The target was a bacterial YdhG-like domain-containing protein.

Target sequence: MWKSPNCGREFKNINQSHYCGKKPATIDEYILTQDEEKRADLLEVRRILKAALPDAEERISWSMPTYWKSHNICHFAASKNHIGFYPGSEAVAAFADELQQYSTDKGTIRIPYGKIDADLIGKIAKWCLETDHHA

Starting nanobody, numbered sequentially: QVQLQESGGGLVQAGGSLRLSCAASRSIDSFANMNWYRQPPGMQRELVATIHMMGVTNYADSVKGRFTISRDRARNTVYLQMNSLKPEDTGVYYCNAEEEIDGSGDYIDYWGQGTQVTVSS

Predicted starting complex, target first:
Amino acid sequence: MWKSPNCGREFKNINQSHYCGKKPATIDEYILTQDEEKRADLLEVRRILKAALPDAEERISWSMPTYWKSHNICHFAASKNHIGFYPGSEAVAAFADELQQYSTDKGTIRIPYGKIDADLIGKIAKWCLETDHHA
Amino acid sequence: QVQLQESGGGLVQAGGSLRLSCAASRSIDSFANMNWYRQPPGMQRELVATIHMMGVTNYADSVKGRFTISRDRARNTVYLQMNSLKPEDTGVYYCNAEEEIDGSGDYIDYWGQGTQVTVSS
Repeated sequence: MWKSPNCGREFKNINQSHYCGKKPATIDEYILTQDEEKRADLLEVRRILKAALPDAEERISWSMPTYWKSHNICHFAASKNHIGFYPGSEAVAAFADELQQYSTDKGTIRIPYGKIDADLIGKIAKWCLETDHHA
Repeated sequence: QVQLQESGGGLVQAGGSLRLSCAASRSIDSFANMNWYRQPPGMQRELVATIHMMGVTNYADSVKGRFTISRDRARNTVYLQMNSLKPEDTGVYYCNAEEEIDGSGDYIDYWGQGTQVTVSS
């Protein structure tokens, strides 16, 4: 008898592949799994994105808070020293001049805790929706 | 239907280093997370390190600063670089991959067979 360390369910075989549904199901649940000192900034990013995307659905996709309307618009996730904002590679390229204050990579914007530019993040999120880009 | 094959375990003296590899039979870009777990002798399996599909890494407190998870997308391989090894790092190390089910937030959980790491004092 083997107990999955991920979901706690028991199986006959060691390391048995199985459906596992124990991950956070909502952005609220996701934020509660994060260190307390990170939560204020995570809530602020959520607030910005909800305001920018009032008709988008909040969900968890790819283990990340996600805004969805017909497809994934953008994601965000907590890291040790920053919040990752993931609007997709086209968005990062389109806003490259305005993103010089942040470290970026293809599809990735790294927002240090305490350094959230609310107007910029909201602008990028709206751009993603308006241009029908996938995140 | 995913196969994960660990390698790189062995016997090493305290203070030494090892690098574990986990080769996946499918593109590792198809997984939301890839993880290393370990099972010390007589103990429950515990999470050691995670690499998320977007490259975010997380570590158990007991290994922070000593272990590094990384990946090579071209080789569909995830690595665990283990430095400054201690006897308490002894155990079977397992690779684990999480495949998201179609936007639901649920996932299929795949496991490797494990590779033994023994750290002698």

All structures and binding changes described here were computed, and none was measured.

The F31W/M54R/G105D variant's predicted affinity fell sharply. In the parent sequence, Met54 of CDR2 lay against the target's Met64 and Tyr86, while Phe31 and Gly105 only grazed the target. The variant could not be placed reliably. A charged arginine may suit that hydrophobic patch poorly, but any of the changes could have been responsible.

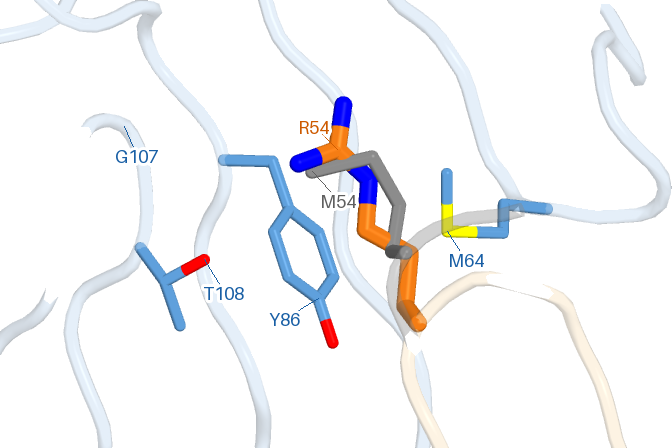
M54R near the target's Met64 and Tyr86, with the old side chain gray, the new one orange and target residues blue. In every panel, a dashed line is a polar contact in that particular model; only those that persist from model to model count as bonds in the text.

My guess from the modelling was that M53I with D109E left binding about unchanged. Isoleucine at CDR2 position 53 kept methionine's contact with the target's Trp62. In CDR3, Asp109 had hydrogen-bonded to the target's Asn6 and His18, whereas the longer glutamate merely brushed Gln16 in a different pose. The contacts did not explain why this cost so little, and the parent sequence was kept.

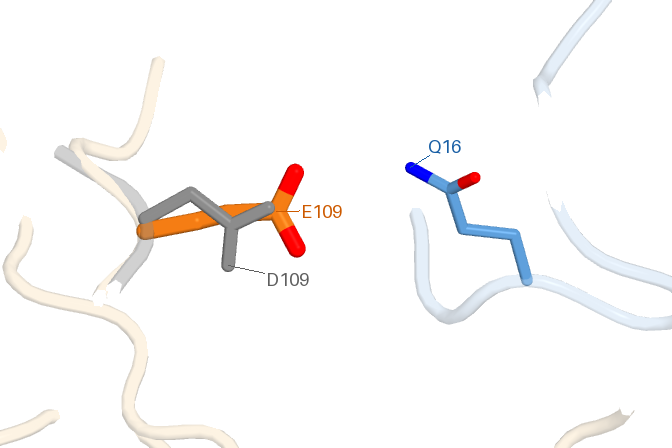
D109E near the target's Gln16, with the old binder laid onto the new pose.

The A32V and V56I changes greatly boosted predicted affinity. Val32 of CDR1 met the target's Trp62, as alanine had, but offered more nonpolar surface. In CDR2, Ile56 rested against the target's Ser79, which valine had scarcely reached. Both modest enlargements may have improved the fit, although their effects could not be separated. This variant became the parent sequence.

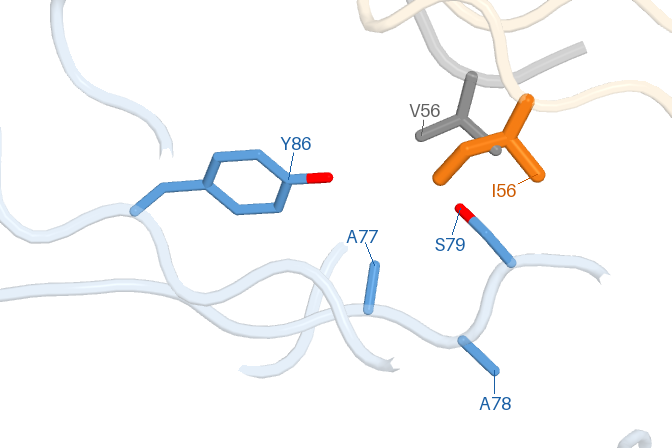
V56I beside the target's Ala77, Ala78, Ser79 and Tyr86.

The M53Y/E100L/D106V variant was predicted to bind far worse. In the parent sequence, Met53 touched the target's Trp62, Glu100 hydrogen-bonded to that residue's backbone, and Asp106 bonded to the target's Tyr19. No dependable pose emerged for the variant. Leucine and valine side chains cannot form hydrogen bonds, which may have contributed.

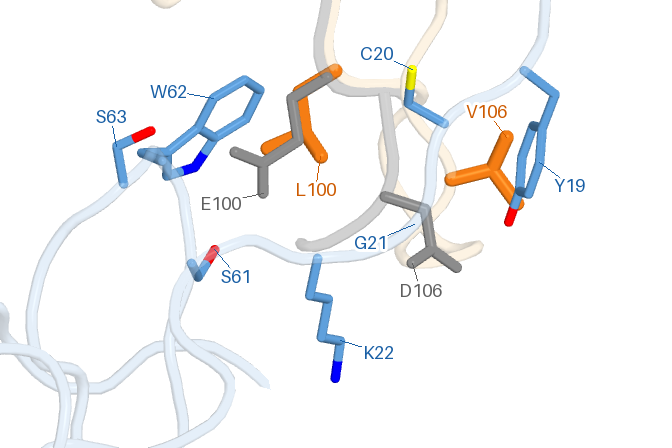
E100L and D106V laid onto the earlier pose, near the target's Tyr19 and Trp62.

Computed affinity also dropped steeply for H52V/E100I/Y107V, and the binding geometry was uncertain. His52 of CDR2 and Glu100 of CDR3 had both hydrogen-bonded to the backbone of the target's Trp62, while Tyr107 had covered the target's Cys20, Gly21 and Lys23. The aliphatic replacements offered neither the polar groups nor the broad ring, a plausible reason for the loss.

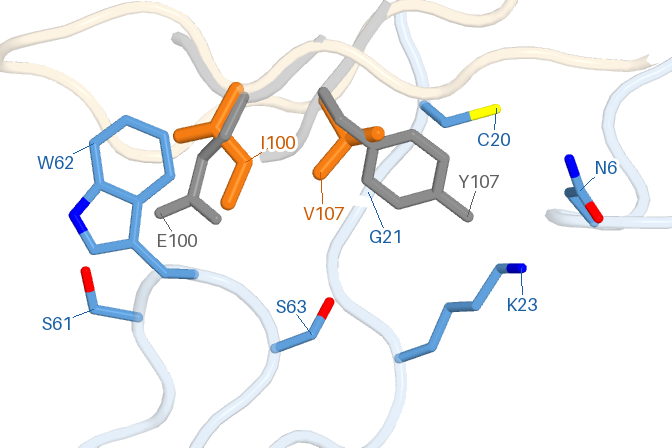
Y107V and E100I laid onto the earlier pose, near the target's Cys20, Lys23 and Trp62.

I expected from the calculation that N33V, M53I and I101L together greatly weakened binding. Asn33 of CDR1 had hydrogen-bonded to the target's Ser63, which valine hardly touched. Ile53 and Leu101 preserved contacts with the target's Trp62 and Tyr19, respectively, but the binder's Glu100 no longer lay against Trp62. The missing hydrogen bond was a possible cause, though it was not tested alone.

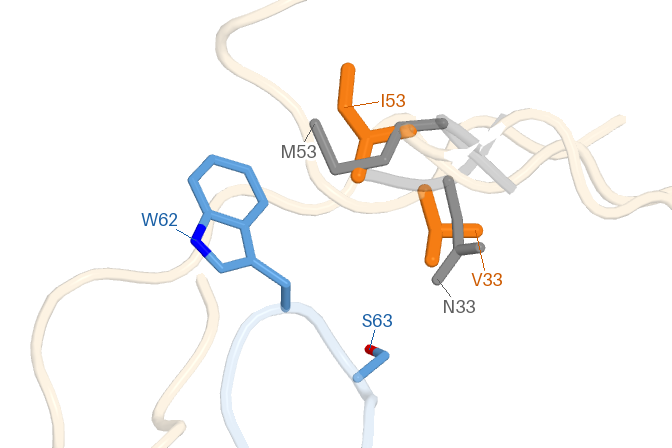
M53I and N33V beside the target's Trp62 and Ser63.

The CDR3 changes D106R, Y107P and I108L boosted modelled affinity. Leu108 settled against the target's Ser17, His18 and Tyr19, where isoleucine had made only glancing contact. Pro107 retained a backbone hydrogen bond to the target's Cys20, and the binder's Asp109 gained one to Ser17. These gains apparently outweighed the loss of the tyrosine's packing and of Asp106's bond to the target's Tyr19. All three changes entered the parent sequence.

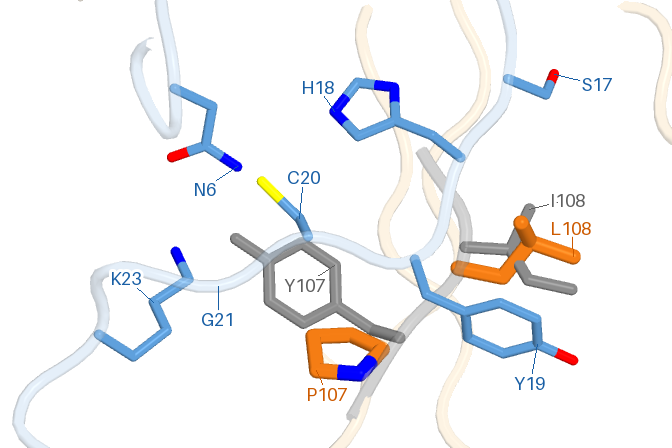
Y107P and I108L along the target's Ser17, His18, Tyr19 and Cys20.

The G105S/L108A/D109S variant bound far worse in the prediction and had no well-defined pose. Alanine removed most of the side chain that Leu108 had laid along the target's Ser17 to Tyr19, and serine shortened Asp109, which had hydrogen-bonded to the target's His18. Gly105 had made little contact, but its flexibility may have mattered to CDR3.

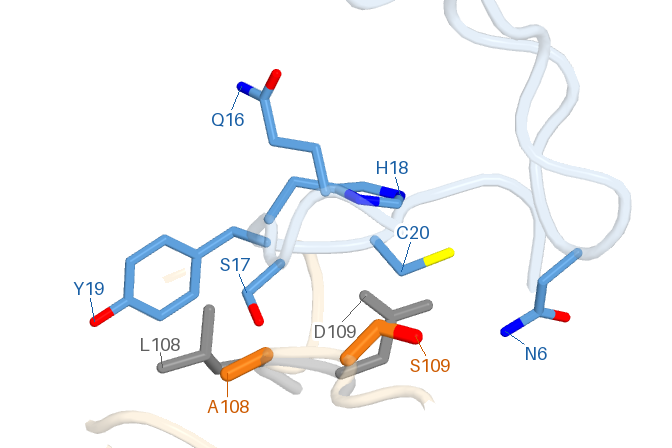
D109S and L108A laid onto the earlier pose, near the target's Ser17, His18 and Tyr19.

The D102G/R106T/P107Y variant's predicted affinity increased, and its pose shifted. Thr106 nestled against the target's Met1 and Phe11, whereas arginine had only skimmed Tyr19. The restored Tyr107 lay against the target's Phe11 and Lys23 and exchanged the backbone bond with Cys20 for bonds with Glu10 and Lys12. Unlike proline, tyrosine has a backbone NH to donate, which may have helped this pairing.

Position 102 stayed peripheral. The binder's Asn33 lost its bond to the target's Ser63, and framework Tyr37 moved from the target's Pro5 and Asn6 to Tyr19. This variant became the parent sequence.

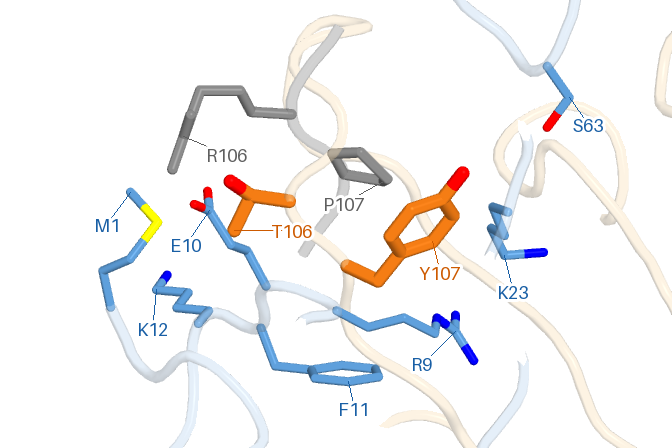
P107Y and R106T near the target's Met1, Glu10, Phe11, Lys12 and Lys23.

My reading of the model was that V32R with N33Y severely weakened binding. Val32 had rested on the target's Trp62, and Asn33 had sat at the fringe of the target's Lys23 and Ser63. With no trustworthy pose, I could only infer that the larger residues crowded CDR1, or that arginine was unwelcome near the lysine.

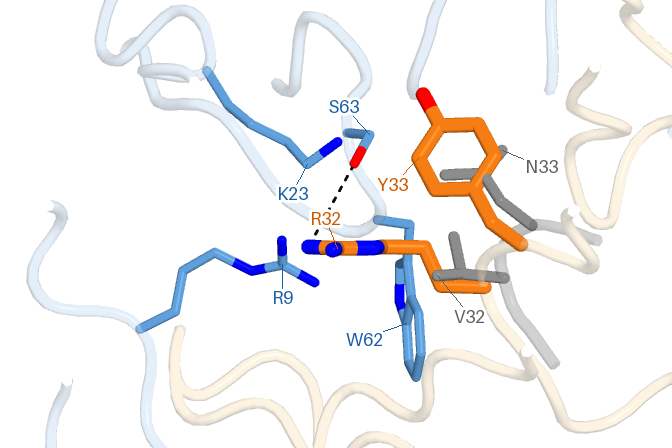
V32R and N33Y near the target's Lys23, Trp62 and Ser63.

The E98D, E100Y and G105Y changes badly compromised predicted affinity and left the pose unresolved. Glu98 had formed a salt bridge with the target's Lys23, which the shorter aspartate might not reach. Tyrosines replaced both Glu100, a backbone-bonding partner of the target's Trp62, and the small Gly105. Each replacement of Glu100 had accompanied a large loss, though always alongside other changes.

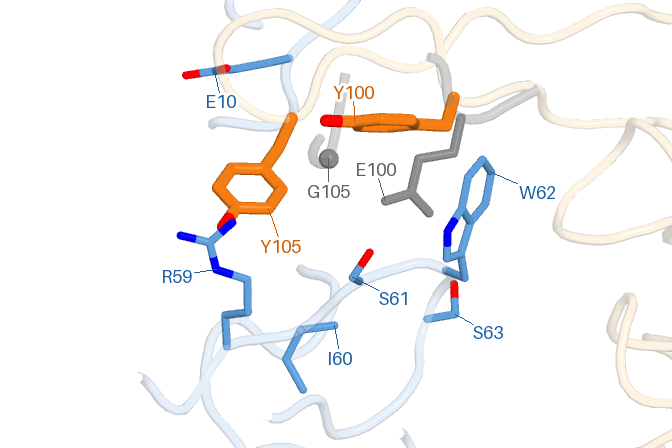
E100Y and G105Y laid onto the earlier pose, near the target's Glu10, Ser61 and Trp62.

The I101K/D109G variant was computed to bind worse. Ile101 had leaned on the target's Lys12, but lysine found no stable partner, perhaps because like charges repel. Gly109 made a backbone bond with the target's His18 in place of aspartate's contacts with Gln16. The pose shifted, recovering some early contacts but separating the binder's Ile56 and Thr106 from the target's Ser79 and Phe11.

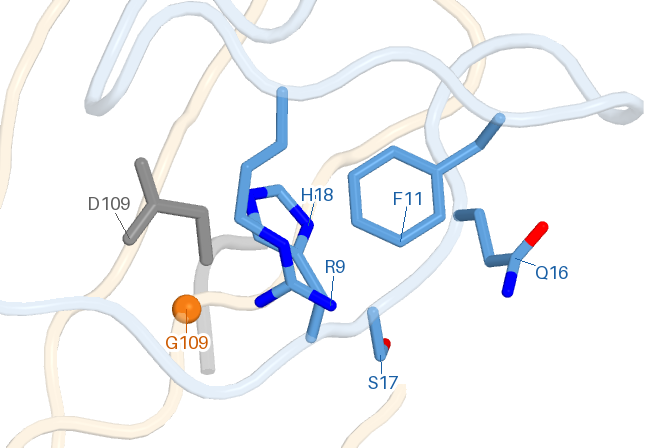
D109G near the target's Gln16, Ser17 and His18.

Predicted affinity decreased greatly for V32W/G105Y/D109Y, which could not be positioned with any certainty. Val32 had fitted against the target's Trp62, Gly105 had passed near Glu10, and Asp109 had touched Gln16. Large aromatic rings at all three sites may have demanded more room than the interface offered.

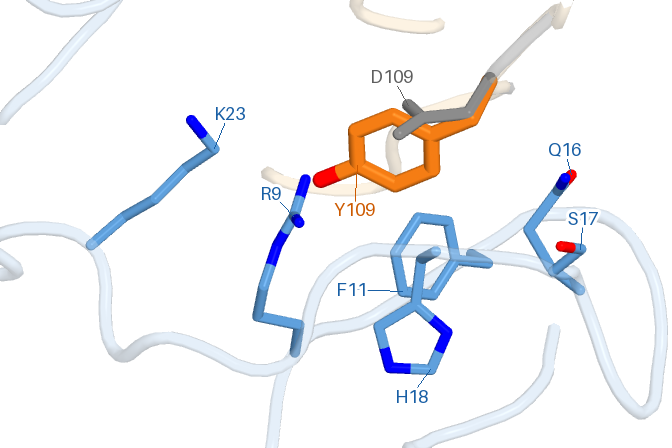
D109Y laid onto the earlier pose, near the target's Gln16, Ser17 and His18.

I took from the prediction that M54F, G105R and L108Y together weakened binding. Phe54 kept methionine's contacts with the target's Met64 and Tyr86, and Arg105 reached the target's Pro24, Ala25 and Ile60. However, Tyr108 touched the target's Lys12 without leucine's additional contact with Asn13, and the binder's Tyr107 lost its backbone bond to Lys12. New salt bridges to the target's Arg9 apparently did not compensate.

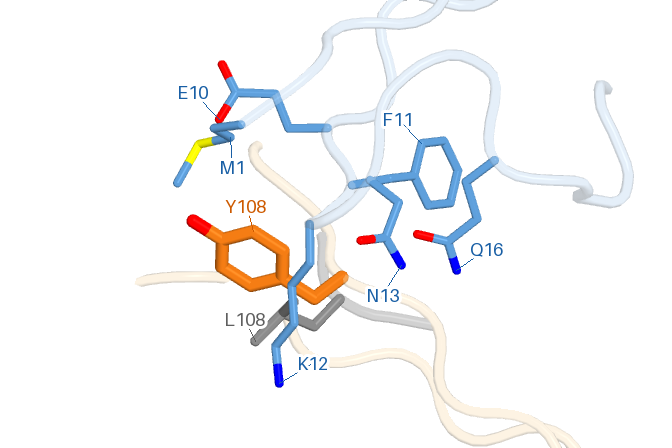
L108Y beside the target's Phe11, Lys12 and Asn13.

The I56W, I101Y and D109L changes strongly compromised computed affinity. In a shifted pose, Trp56 left the target's Ser79 for Met64, Ala77 and Tyr86. Tyr101 moved from the target's Lys12 to Tyr19, and Leu109 from Gln16 to Asn6, His18 and Cys20. Despite these new contacts, the binder lost Thr106's contact with the target's Phe11 and Gly103's backbone bond to Ser61, suggesting that the added bulk displaced CDR3.

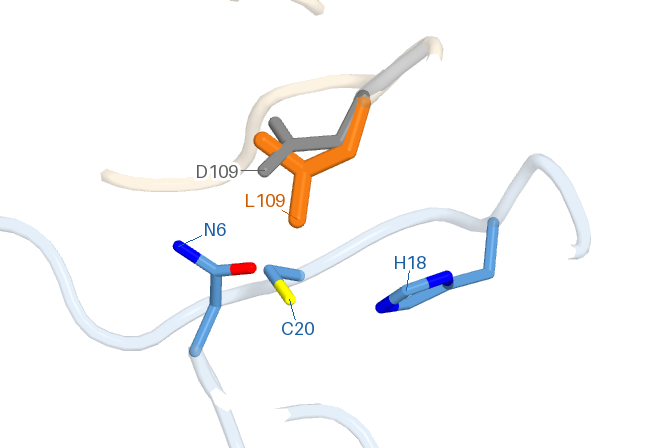
D109L near the target's Asn6, His18 and Cys20, with the old binder laid onto the new pose.

The H52I/T106Y variant was modelled as binding far worse, with no credible pose. Isoleucine could not reproduce His52's hydrogen bond to the backbone of the target's Trp62, a capacity also missing in the earlier variant carrying H52V. Tyrosine may also have been too large for Thr106's place against the target's Met1 and Phe11.

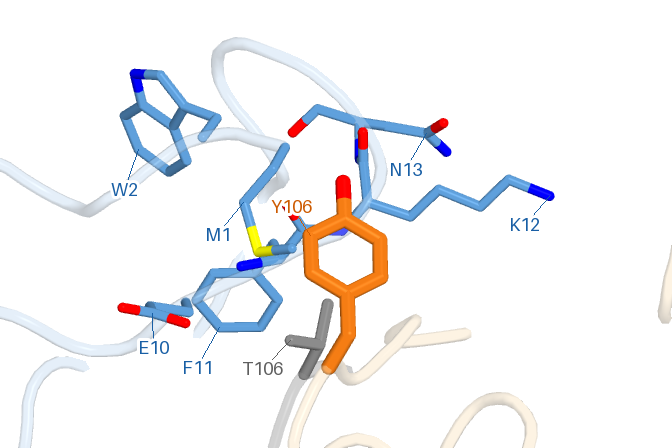
T106Y laid onto the earlier pose, near the target's Met1 and Phe11.

The V32F/G103R/T106S variant's predicted affinity decreased markedly. Phe32 kept contact with the target's Trp62 and added Ser63. Arg103 gave up glycine's backbone bond to the target's Ser61 and met Trp68, but came close to the like-charged Arg59. Ser106, lacking threonine's methyl group, traded contact with the target's Met1 and Phe11 for a bond to Glu10. Repulsion and a looser CDR3, in which Tyr107 again lost its bond to the target's Lys12, may both have contributed.

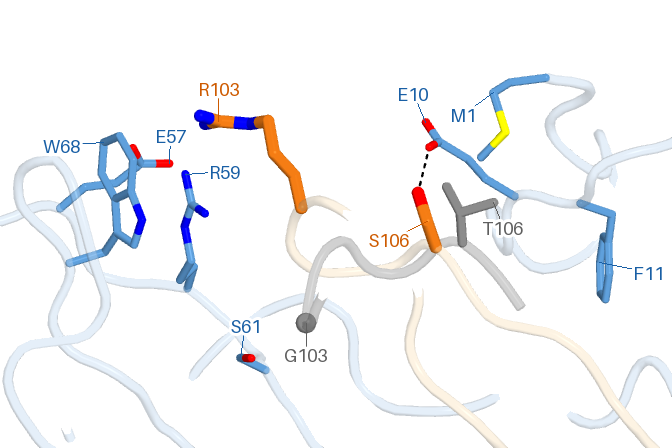
T106S and G103R near the target's Met1, Glu10, Phe11, Arg59 and Trp68.

The best design was the parent sequence established by D102G/R106T/P107Y. It differed from the start by A32V, V56I, D102G, D106T and I108L, had a confidently modelled interface, and was predicted to bind far better.

Final sequence: QVQLQESGGGLVQAGGSLRLSCAASRSIDSFVNMNWYRQPPGMQRELVATIHMMGITNYADSVKGRFTISRDRARNTVYLQMNSLKPEDTGVYYCNAEEEIGGSGTYLDYWGQGTQVTVSS

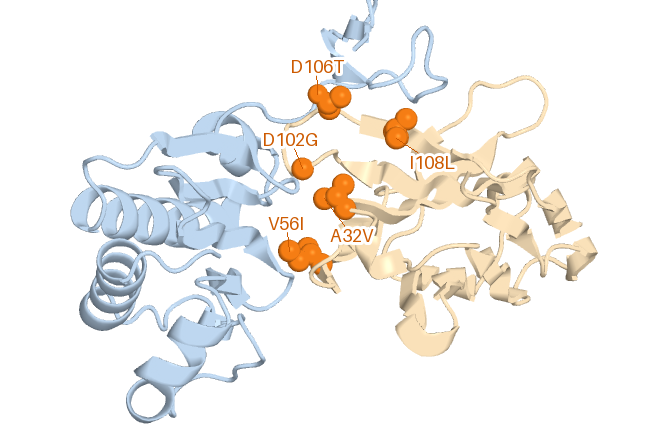
The final complex, with the target pale blue, the binder pale orange and side chains that differ from the start as orange spheres.

The predictions favored a binder that gripped two regions of this target. Around the target's Trp62, they favored nonpolar contacts from Val32 and Met53, with the polar His52 and Glu100 hydrogen-bonding to its backbone. Nearby, the hydrophobic Met54 covered the target's Met64 and Tyr86, and a medium-sized aliphatic residue, Ile56, reached Ser79.

In the second region, they favored CDR3 running along the target's Glu10 to Gln16. The compact Thr106 met the target's Met1 and Phe11, Tyr107 supplied backbone pairing and an aromatic face, the aliphatic Ile101 and Leu108 lay against Lys12, and Asp109 touched Gln16. The binder's Glu98 provided a long acidic side chain for the target's Lys23, while framework Tyr37 and Trp111 contacted the target's Ser17 to Tyr19.

The predictions disfavored variants with bulky residues at binder positions 32 and 56, nonpolar replacements of His52 or Glu100, substitutions of Gly103 or Gly105, and positive charges near the target's Lys12 or Arg59. Because changes always came in groups, these preferences remained inferences, but they pointed toward modest gains in fit that left the backbone hydrogen bonds well supported.